# Shaping a minibinder against a bacterial HNH endonuclease

A tryptophan in one of the target's loops is the landmark of this site: side chains from both a helix and a strand of the starting binder gather around it. The target is a bacterial HNH endonuclease, and the binder is an 81-residue minibinder. Every structure and every effect on binding described here is a computational prediction, not a measurement.

Target sequence: MYAEKVNSNKKWSWQDVEGAENLTAKQRKQIKELAVNSGEIPTINMKQGTKYPDFKEADVIYKVDGKPVIKDLPESLWTKTDKEQFKWLDSQLPDGIRPEGYTWHHSEVSGKMELVEFGIHNSTWHTGGRAPGNWANAPR

Starting binder: SRERRRERRMEIIKKIAKEIALKIYKEHTGDNDLEDIKIDVDAEEDRDEDGELVYSVVAEVMIEESEGHYERVFIEFKIRV

Folding the sequences together gives this model.
Amino acid sequence: MYAEKVNSNKKWSWQDVEGAENLTAKQRKQIKELAVNSGEIPTINMKQGTKYPDFKEADVIYKVDGKPVIKDLPESLWTKTDKEQFKWLDSQLPDGIRPEGYTWHHSEVSGKMELVEFGIHNSTWHTGGRAPGNWANAPR
Amino acid sequence: SRERRRERRMEIIKKIAKEIALKIYKEHTGDNDLEDIKIDVDAEEDRDEDGELVYSVVAEVMIEESEGHYERVFIEFKIRV
Repeated sequence: MYAEKVNSNKKWSWQDVEGAENLTAKQRKQIKELAVNSGEIPTINMKQGTKYPDFKEADVIYKVDGKPVIKDLPESLWTKTDKEQFKWLDSQLPDGIRPEGYTWHHSEVSGKMELVEFGIHNSTWHTGGRAPGNWANAPR
Repeated sequence: SRERRRERRMEIIKKIAKEIALKIYKEHTGDNDLEDIKIDVDAEEDRDEDGELVYSVVAEVMIEESEGHYERVFIEFKIRV
């Protein structure tokens, strides 16, 4: 149920999860913890000594020829909107098309963008390049 | 009644908790111009290490908008009175 929604890599609502429509935030958090602890969804650890999620370690980055897709965004685009940045990033993929179920994550490393599973990305705290003091801090 | 006063205090705490959760979210992400944020809070009376009354909060922050931005995250914190 919950794990199926996350792993589908599609947008979902608690109203779409049978038996969970009226649960409290605490109960919903407990459902997430159970799914992570059971292995039904991946565990995302923070990089050692930081608050930045390690999506590469969790093996949730899209692969081309067995290698994780991580792109260097041109500096001229660092403070542009997500729409502008993602348009360029998508153009750098083999077919110019973002694979279904993936989205771009602003890593904490200047200019580094990671193509991450949508469901995992959206359920994980998004601290990275957009955060205050970091290379992409600007209106999205 | 005591129950009415407790209920009124809990309503106030939940309102404060939503404001705190929004602030934490904005400070964490750097995004101050969010189109559609929904915050659900669950607050419970609790005691700290010194036995003082606190409220333990679980907040779910949900953003269902647009251009590559769709999030569902949980924030935990305590409110000391």

That tryptophan is W125, and the binder meets it with Y25, H28, V73 and I75. The target also presents a basic helix carrying K26, R28, K29 and K32, which the binder's sheet covers with V58, F74 and several acidic side chains. The starting binder is our first lead.

## 1. N32V + D42S

With N32V + D42S, the binder ends up with about the same predicted affinity. Binder position 32 has no stable partner either way. D42 hydrogen-bonds to target T24 and rests against T24 and K26, whereas serine only grazes them, so the aspartate seems dispensable. The current lead stays.

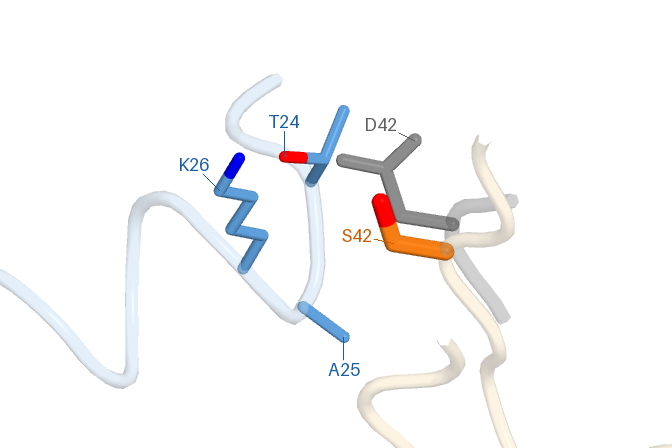
D42S beside target T24, A25 and K26, with the old side chain gray, the new one orange and target residues blue. Here and below, any dashes link polar atoms that lie close in one sampled model; the discussion ignores those that don't recur across predictions.

## 2. D40N + E67R

Consider D40N + E67R: predicted affinity is neither raised nor lowered. The binder gives up D40's salt bridge to target R28, E67's packing against target K83, and H69's packing against target R140. These contacts appear to count for little, and neither change is kept.

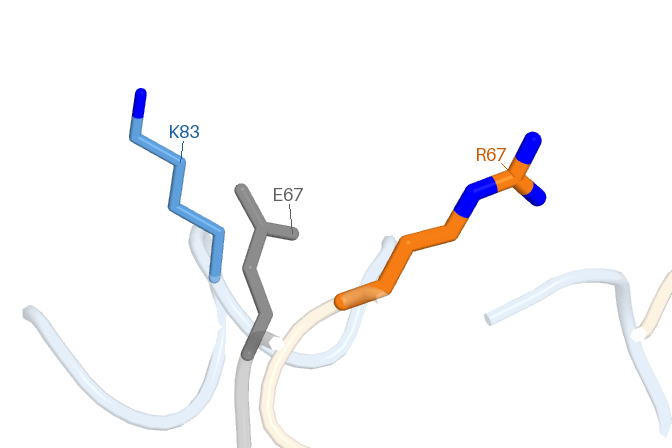
E67R with target K83.

## 3. E27M + H28Y + D42E

E27M + H28Y + D42E is predicted to be a setback. Y28 holds on to target W125 but trades T127 for K51. E42 preserves the aspartate's contacts and adds a hydrogen bond to the backbone of target K26, while M27 loses only a glancing touch on target P132. The contacts don't explain the decline, and the current lead stands.

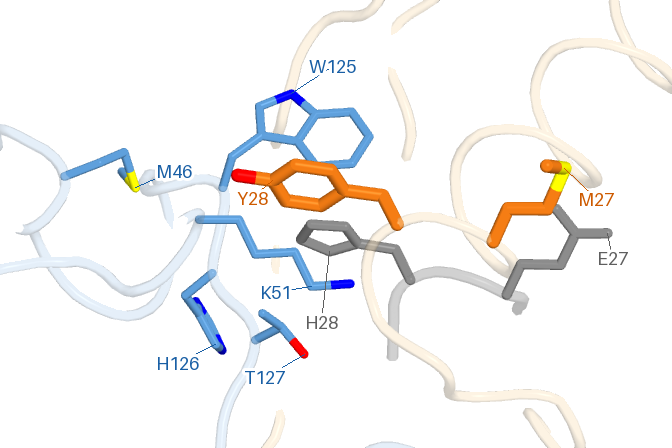
H28Y and E27M with target K51, W125, H126 and T127.

## 4. V58M + I75F

After V58M + I75F, the binder is predicted to bind more loosely. Both larger side chains keep their target partners: A25, K26 and K29 for M58, and W125 for F75. Although some contacts appear elsewhere, binder E76 loses its packing and salt bridge with target K29. Extra bulk may shift how the sheet sits, and the pair is dropped.

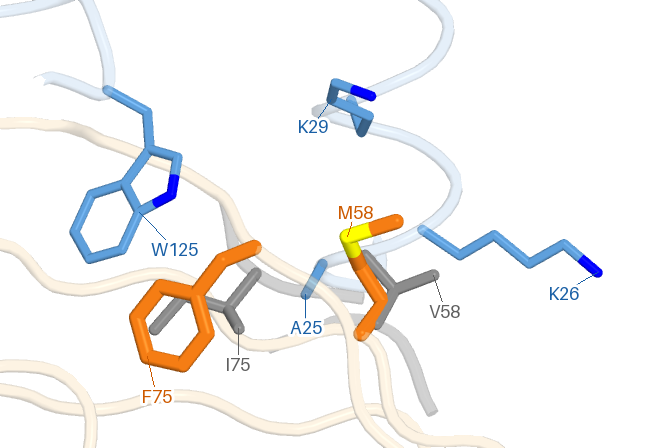
V58M and I75F with target A25, K26, K29 and W125.

## 5. E60Q + G68A + F74V

Against this target, E60Q + G68A + F74V is predicted to be strongly unfavorable. In the current lead, E60 hydrogen-bonds to target W14 and pairs with R28, F74 lies across target R28, K29 and K32, and G68 skims target F86 and T103. The variant cannot be placed reliably on the target, so there are no new contacts to read.

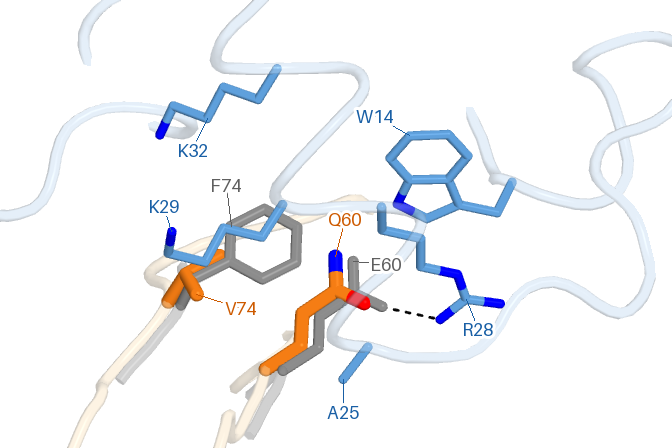
F74V and E60Q with target W14, R28, K29 and K32.

## 6. F74Q

Relative to the current lead, F74Q is expected to bind far worse. This change alone leaves no trustworthy bound arrangement. Lysine and arginine have long hydrocarbon stems, and those of target R28, K29 and K32 plausibly suit a phenyl ring much better than a polar amide. Losing that ring could also account for design 5.

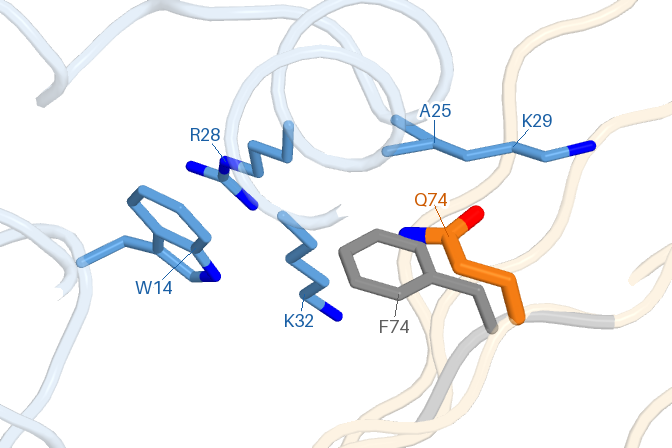
F74Q with target W14, R28, K29 and K32.

## 7. D31S + Y70M

As for D31S + Y70M, the binder ends up with weaker predicted binding. S31 forfeits the salt bridge to target R140. M70 still meets target K11 and F118, but lacks the tyrosine's hydrogen bond to the W12 backbone and its contacts with N122. Either change could be responsible, and both are left behind.

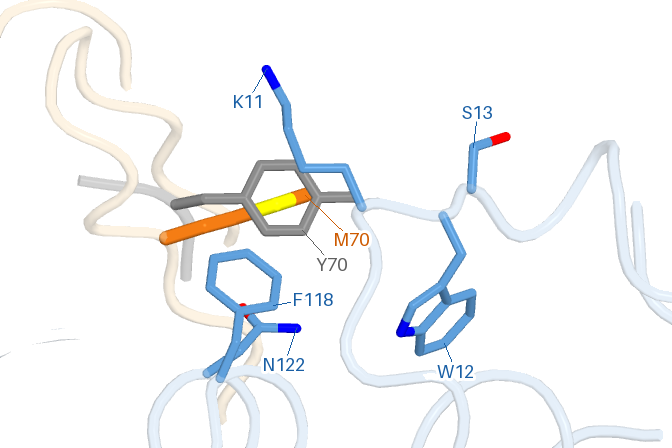
Y70M among target K11, W12, F118 and N122.

## 8. D42P + E60N + R72Y

Take D42P + E60N + R72Y: computed affinity is sharply lowered. No dependable complex emerges. The original residues hydrogen-bond to the target, D42 with T24, E60 with W14, and R72 with the W12 and N122 backbones. Proline, lacking an amide hydrogen, may also distort the binder's first strand, but these effects cannot be separated.

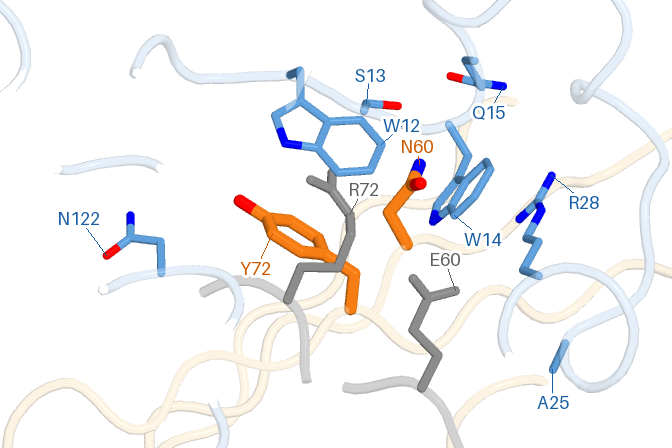
R72Y and E60N with target W12, W14, R28 and N122.

## 9. G30K + D31N + E76R

G30K + D31N + E76R is expected to be a major setback. Its placement is uncertain, but it removes the acids that pair with target R140 and K29, and puts lysine where G30 brushes the target loop around R130. Adding positive charge opposite these basic residues is a plausible cause.

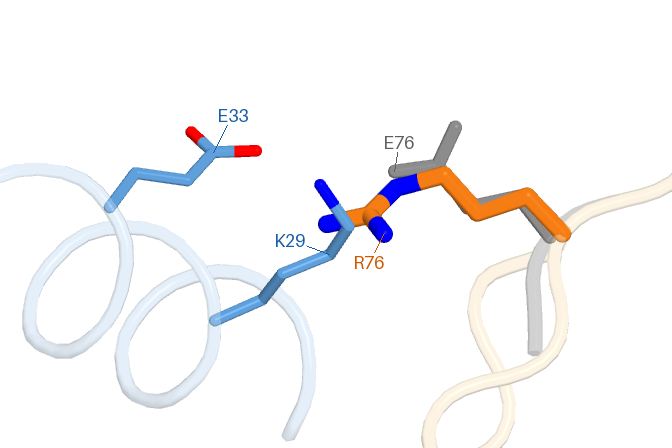
E76R, laid onto the current lead's pose, with target K29 and E33.

## 10. E27Q + E60R + E71R

After E27Q + E60R + E71R, the binder is predicted to bind much more loosely. Again the bound geometry is unresolved. Binder E27 and E71 make only marginal contact in the current lead, while E60R turns a salt bridge with target R28 into potential repulsion. Charge may be the trouble, and the starting binder remains the current lead.

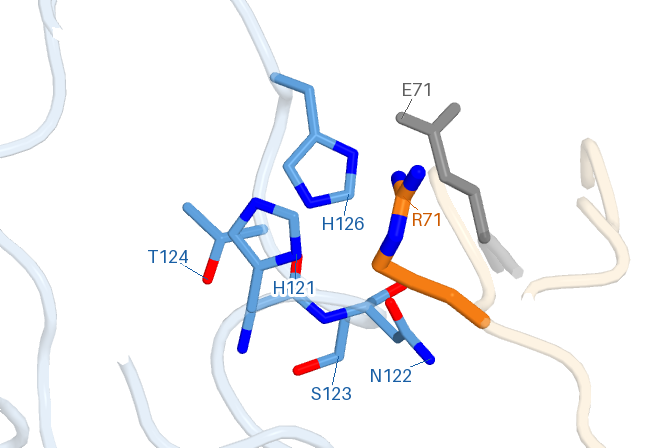
E71R, overlaid on the current lead's pose, with target H121, N122, S123, T124 and H126.

## 11. H28Y

H28Y alone has essentially no predicted effect. Tyrosine retains target W125 and T127, reaches K51 and adds a backbone hydrogen bond to T127, while binder H69 loses its hydrogen bond to target R140. The change is not kept, but it suggests that design 3 suffers from its other changes or from the combination.

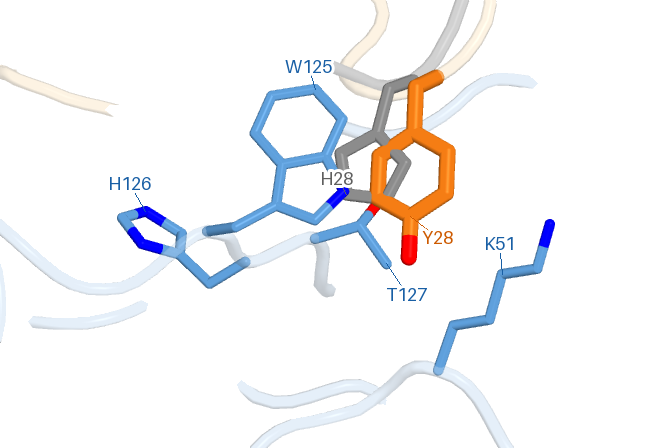
H28Y with target K51, W125, H126 and T127.

## 12. E60L + E71S

Compared with the current lead, E60L + E71S is predicted to bind better. Leucine gives up the glutamate's hydrogen bond and salt bridge but still leans on target W14, and S71 remains peripheral. Binder F74 now also reaches W14, and binder I24 joins the cluster on target W125, although binder E67 and H69 each lose a contact. More nonpolar packing may outweigh those losses, but neither change is tested alone. Both enter the current lead.

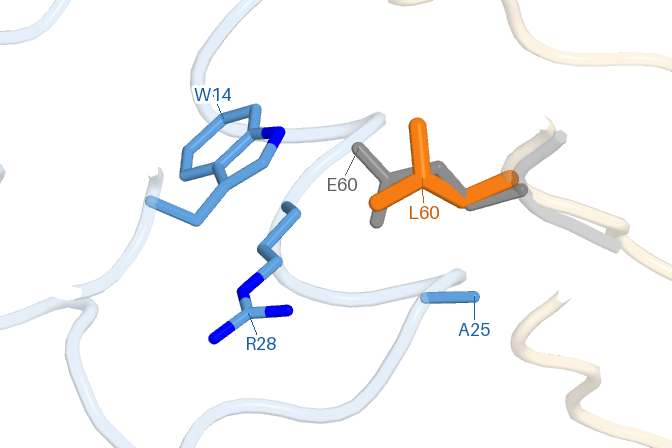
E60L with target W14, A25 and R28.

## 13. H28M + V58Y

With H28M + V58Y, the binder ends up with poorer predicted binding. In the current lead, H28 touches target K51, W125 and T127, and its backbone hydrogen-bonds to T127. Methionine keeps only the packing on W125 and T127. Binder Y58 loses target K29, and binder D42 slips off target K26. As in design 4, position 58 may have little room for bulk. Neither change is retained.

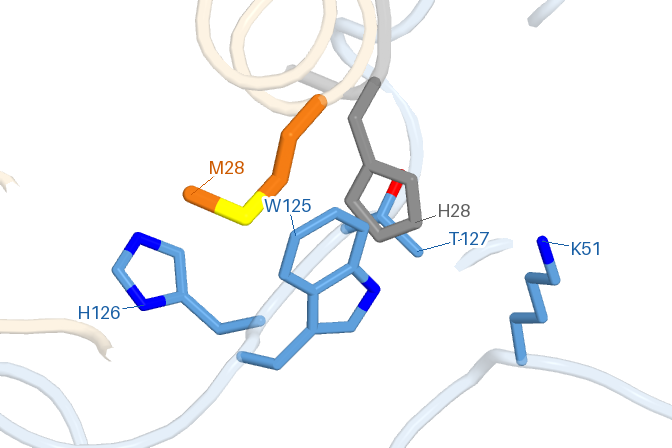
H28M with target K51, W125, H126 and T127.

## 14. T29K + D42S + R72M

Consider T29K + D42S + R72M: predicted affinity is raised over the current lead. Binder K29 lies against target W125 and hydrogen-bonds to H126, where threonine hardly reaches the target. S42 hydrogen-bonds to the backbone of target A25 and K26, as suits a small hydroxyl near a helix's start.

Binder R72 has only faint contacts in the current lead, whereas M72 settles against target W12 and W14 and pairs backbone to backbone with N122. Binder E64 and E65 also gain salt bridges to target K11 and R140, respectively. The credit cannot be divided, and all three changes carry forward.

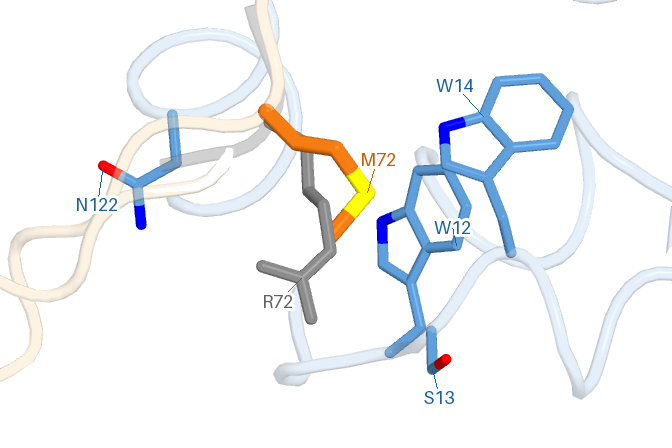
R72M with target W12, S13, W14 and N122.

## 15. N32M + F74Y

N32M + F74Y is predicted to be a severe setback. The variant finds no convincing seat on the target. Binder N32 is marginal, but F74 is by now surrounded by target W14, R28, K29 and K32. An added hydroxyl may be hard to accommodate there, though the methionine cannot be cleared. The current lead stays.

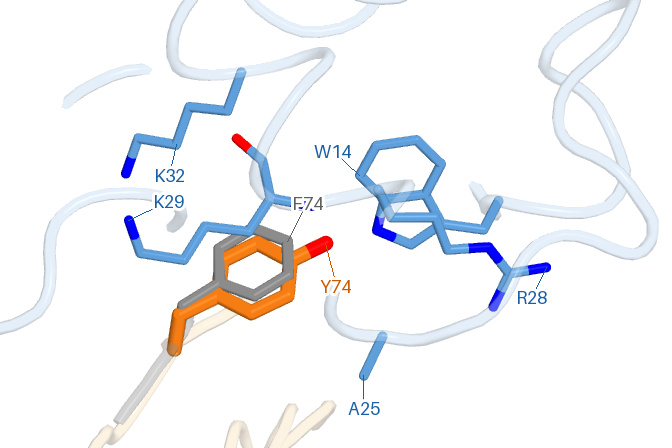
F74Y, laid onto the current lead's pose, with target W14, R28, K29 and K32.

## 16. N32V

After N32V, the binder is predicted to bind more tightly. Valine itself only grazes target R140, but neighboring binder D31 now packs against target A138 and P139, and binder K29 gains a hydrogen bond to the target's H126 backbone. Binder E64 loses its salt bridge. The benefit looks indirect, perhaps through loop shape, and may depend on context, since the same change brings no gain alongside D42S in design 1. It is kept.

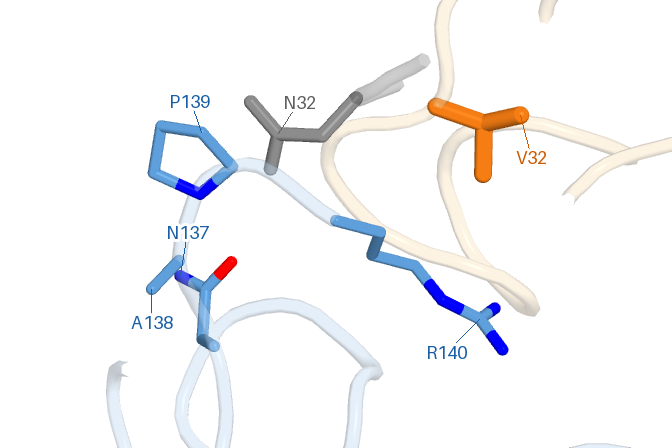
N32V with target N137, A138, P139 and R140.

## What this target wants

Design 16 is the best overall. It carries T29K + N32V + D42S + E60L + E71S + R72M and is predicted to bind far better than the start, with a confidently modelled interface.

Final binder: SRERRRERRMEIIKKIAKEIALKIYKEHKGDVDLEDIKIDVSAEEDRDEDGELVYSVVALVMIEESEGHYSMVFIEFKIRV

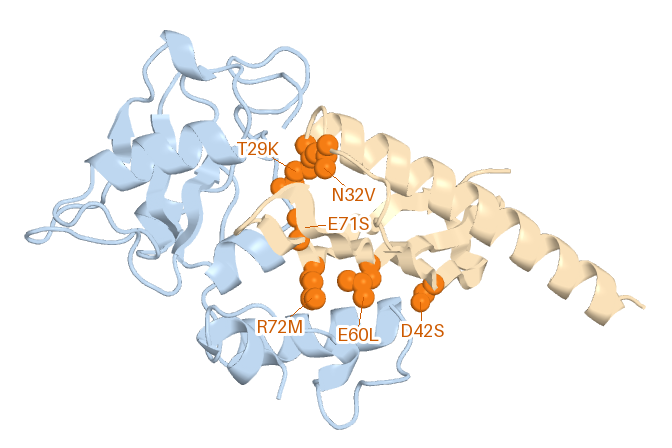
The final complex, with the target pale blue, the binder pale orange and side chains that differ from the start as orange spheres.

The predictions favor a binder that surrounds target W125, here with I24, Y25, H28, K29, V73 and I75, and lays F74 between target W14 and the stems of the basic helix. Phenylalanine is the clearest preference, since every design replacing it fares far worse. Along the same binder strand, H69 meets target F86, T103 and H121, Y70 covers target K11 and F118, and the backbones of Y70 and M72 hold target N122.

Mostly on the evidence of combined changes, the predictions also favor nonpolar side chains at binder positions 60 and 72, a compact valine at 58, a ring at 28, serine at 42 and lysine at 29. Valine at 32 helps in that setting. Binder E44, E65 and E76 supply acidic partners for target K26, R140 and K29, respectively, though not every salt bridge is needed. The predictions argue against extra bulk at binder positions 58 and 75, proline in the first strand, and arginine in place of acids facing the target's basic helix.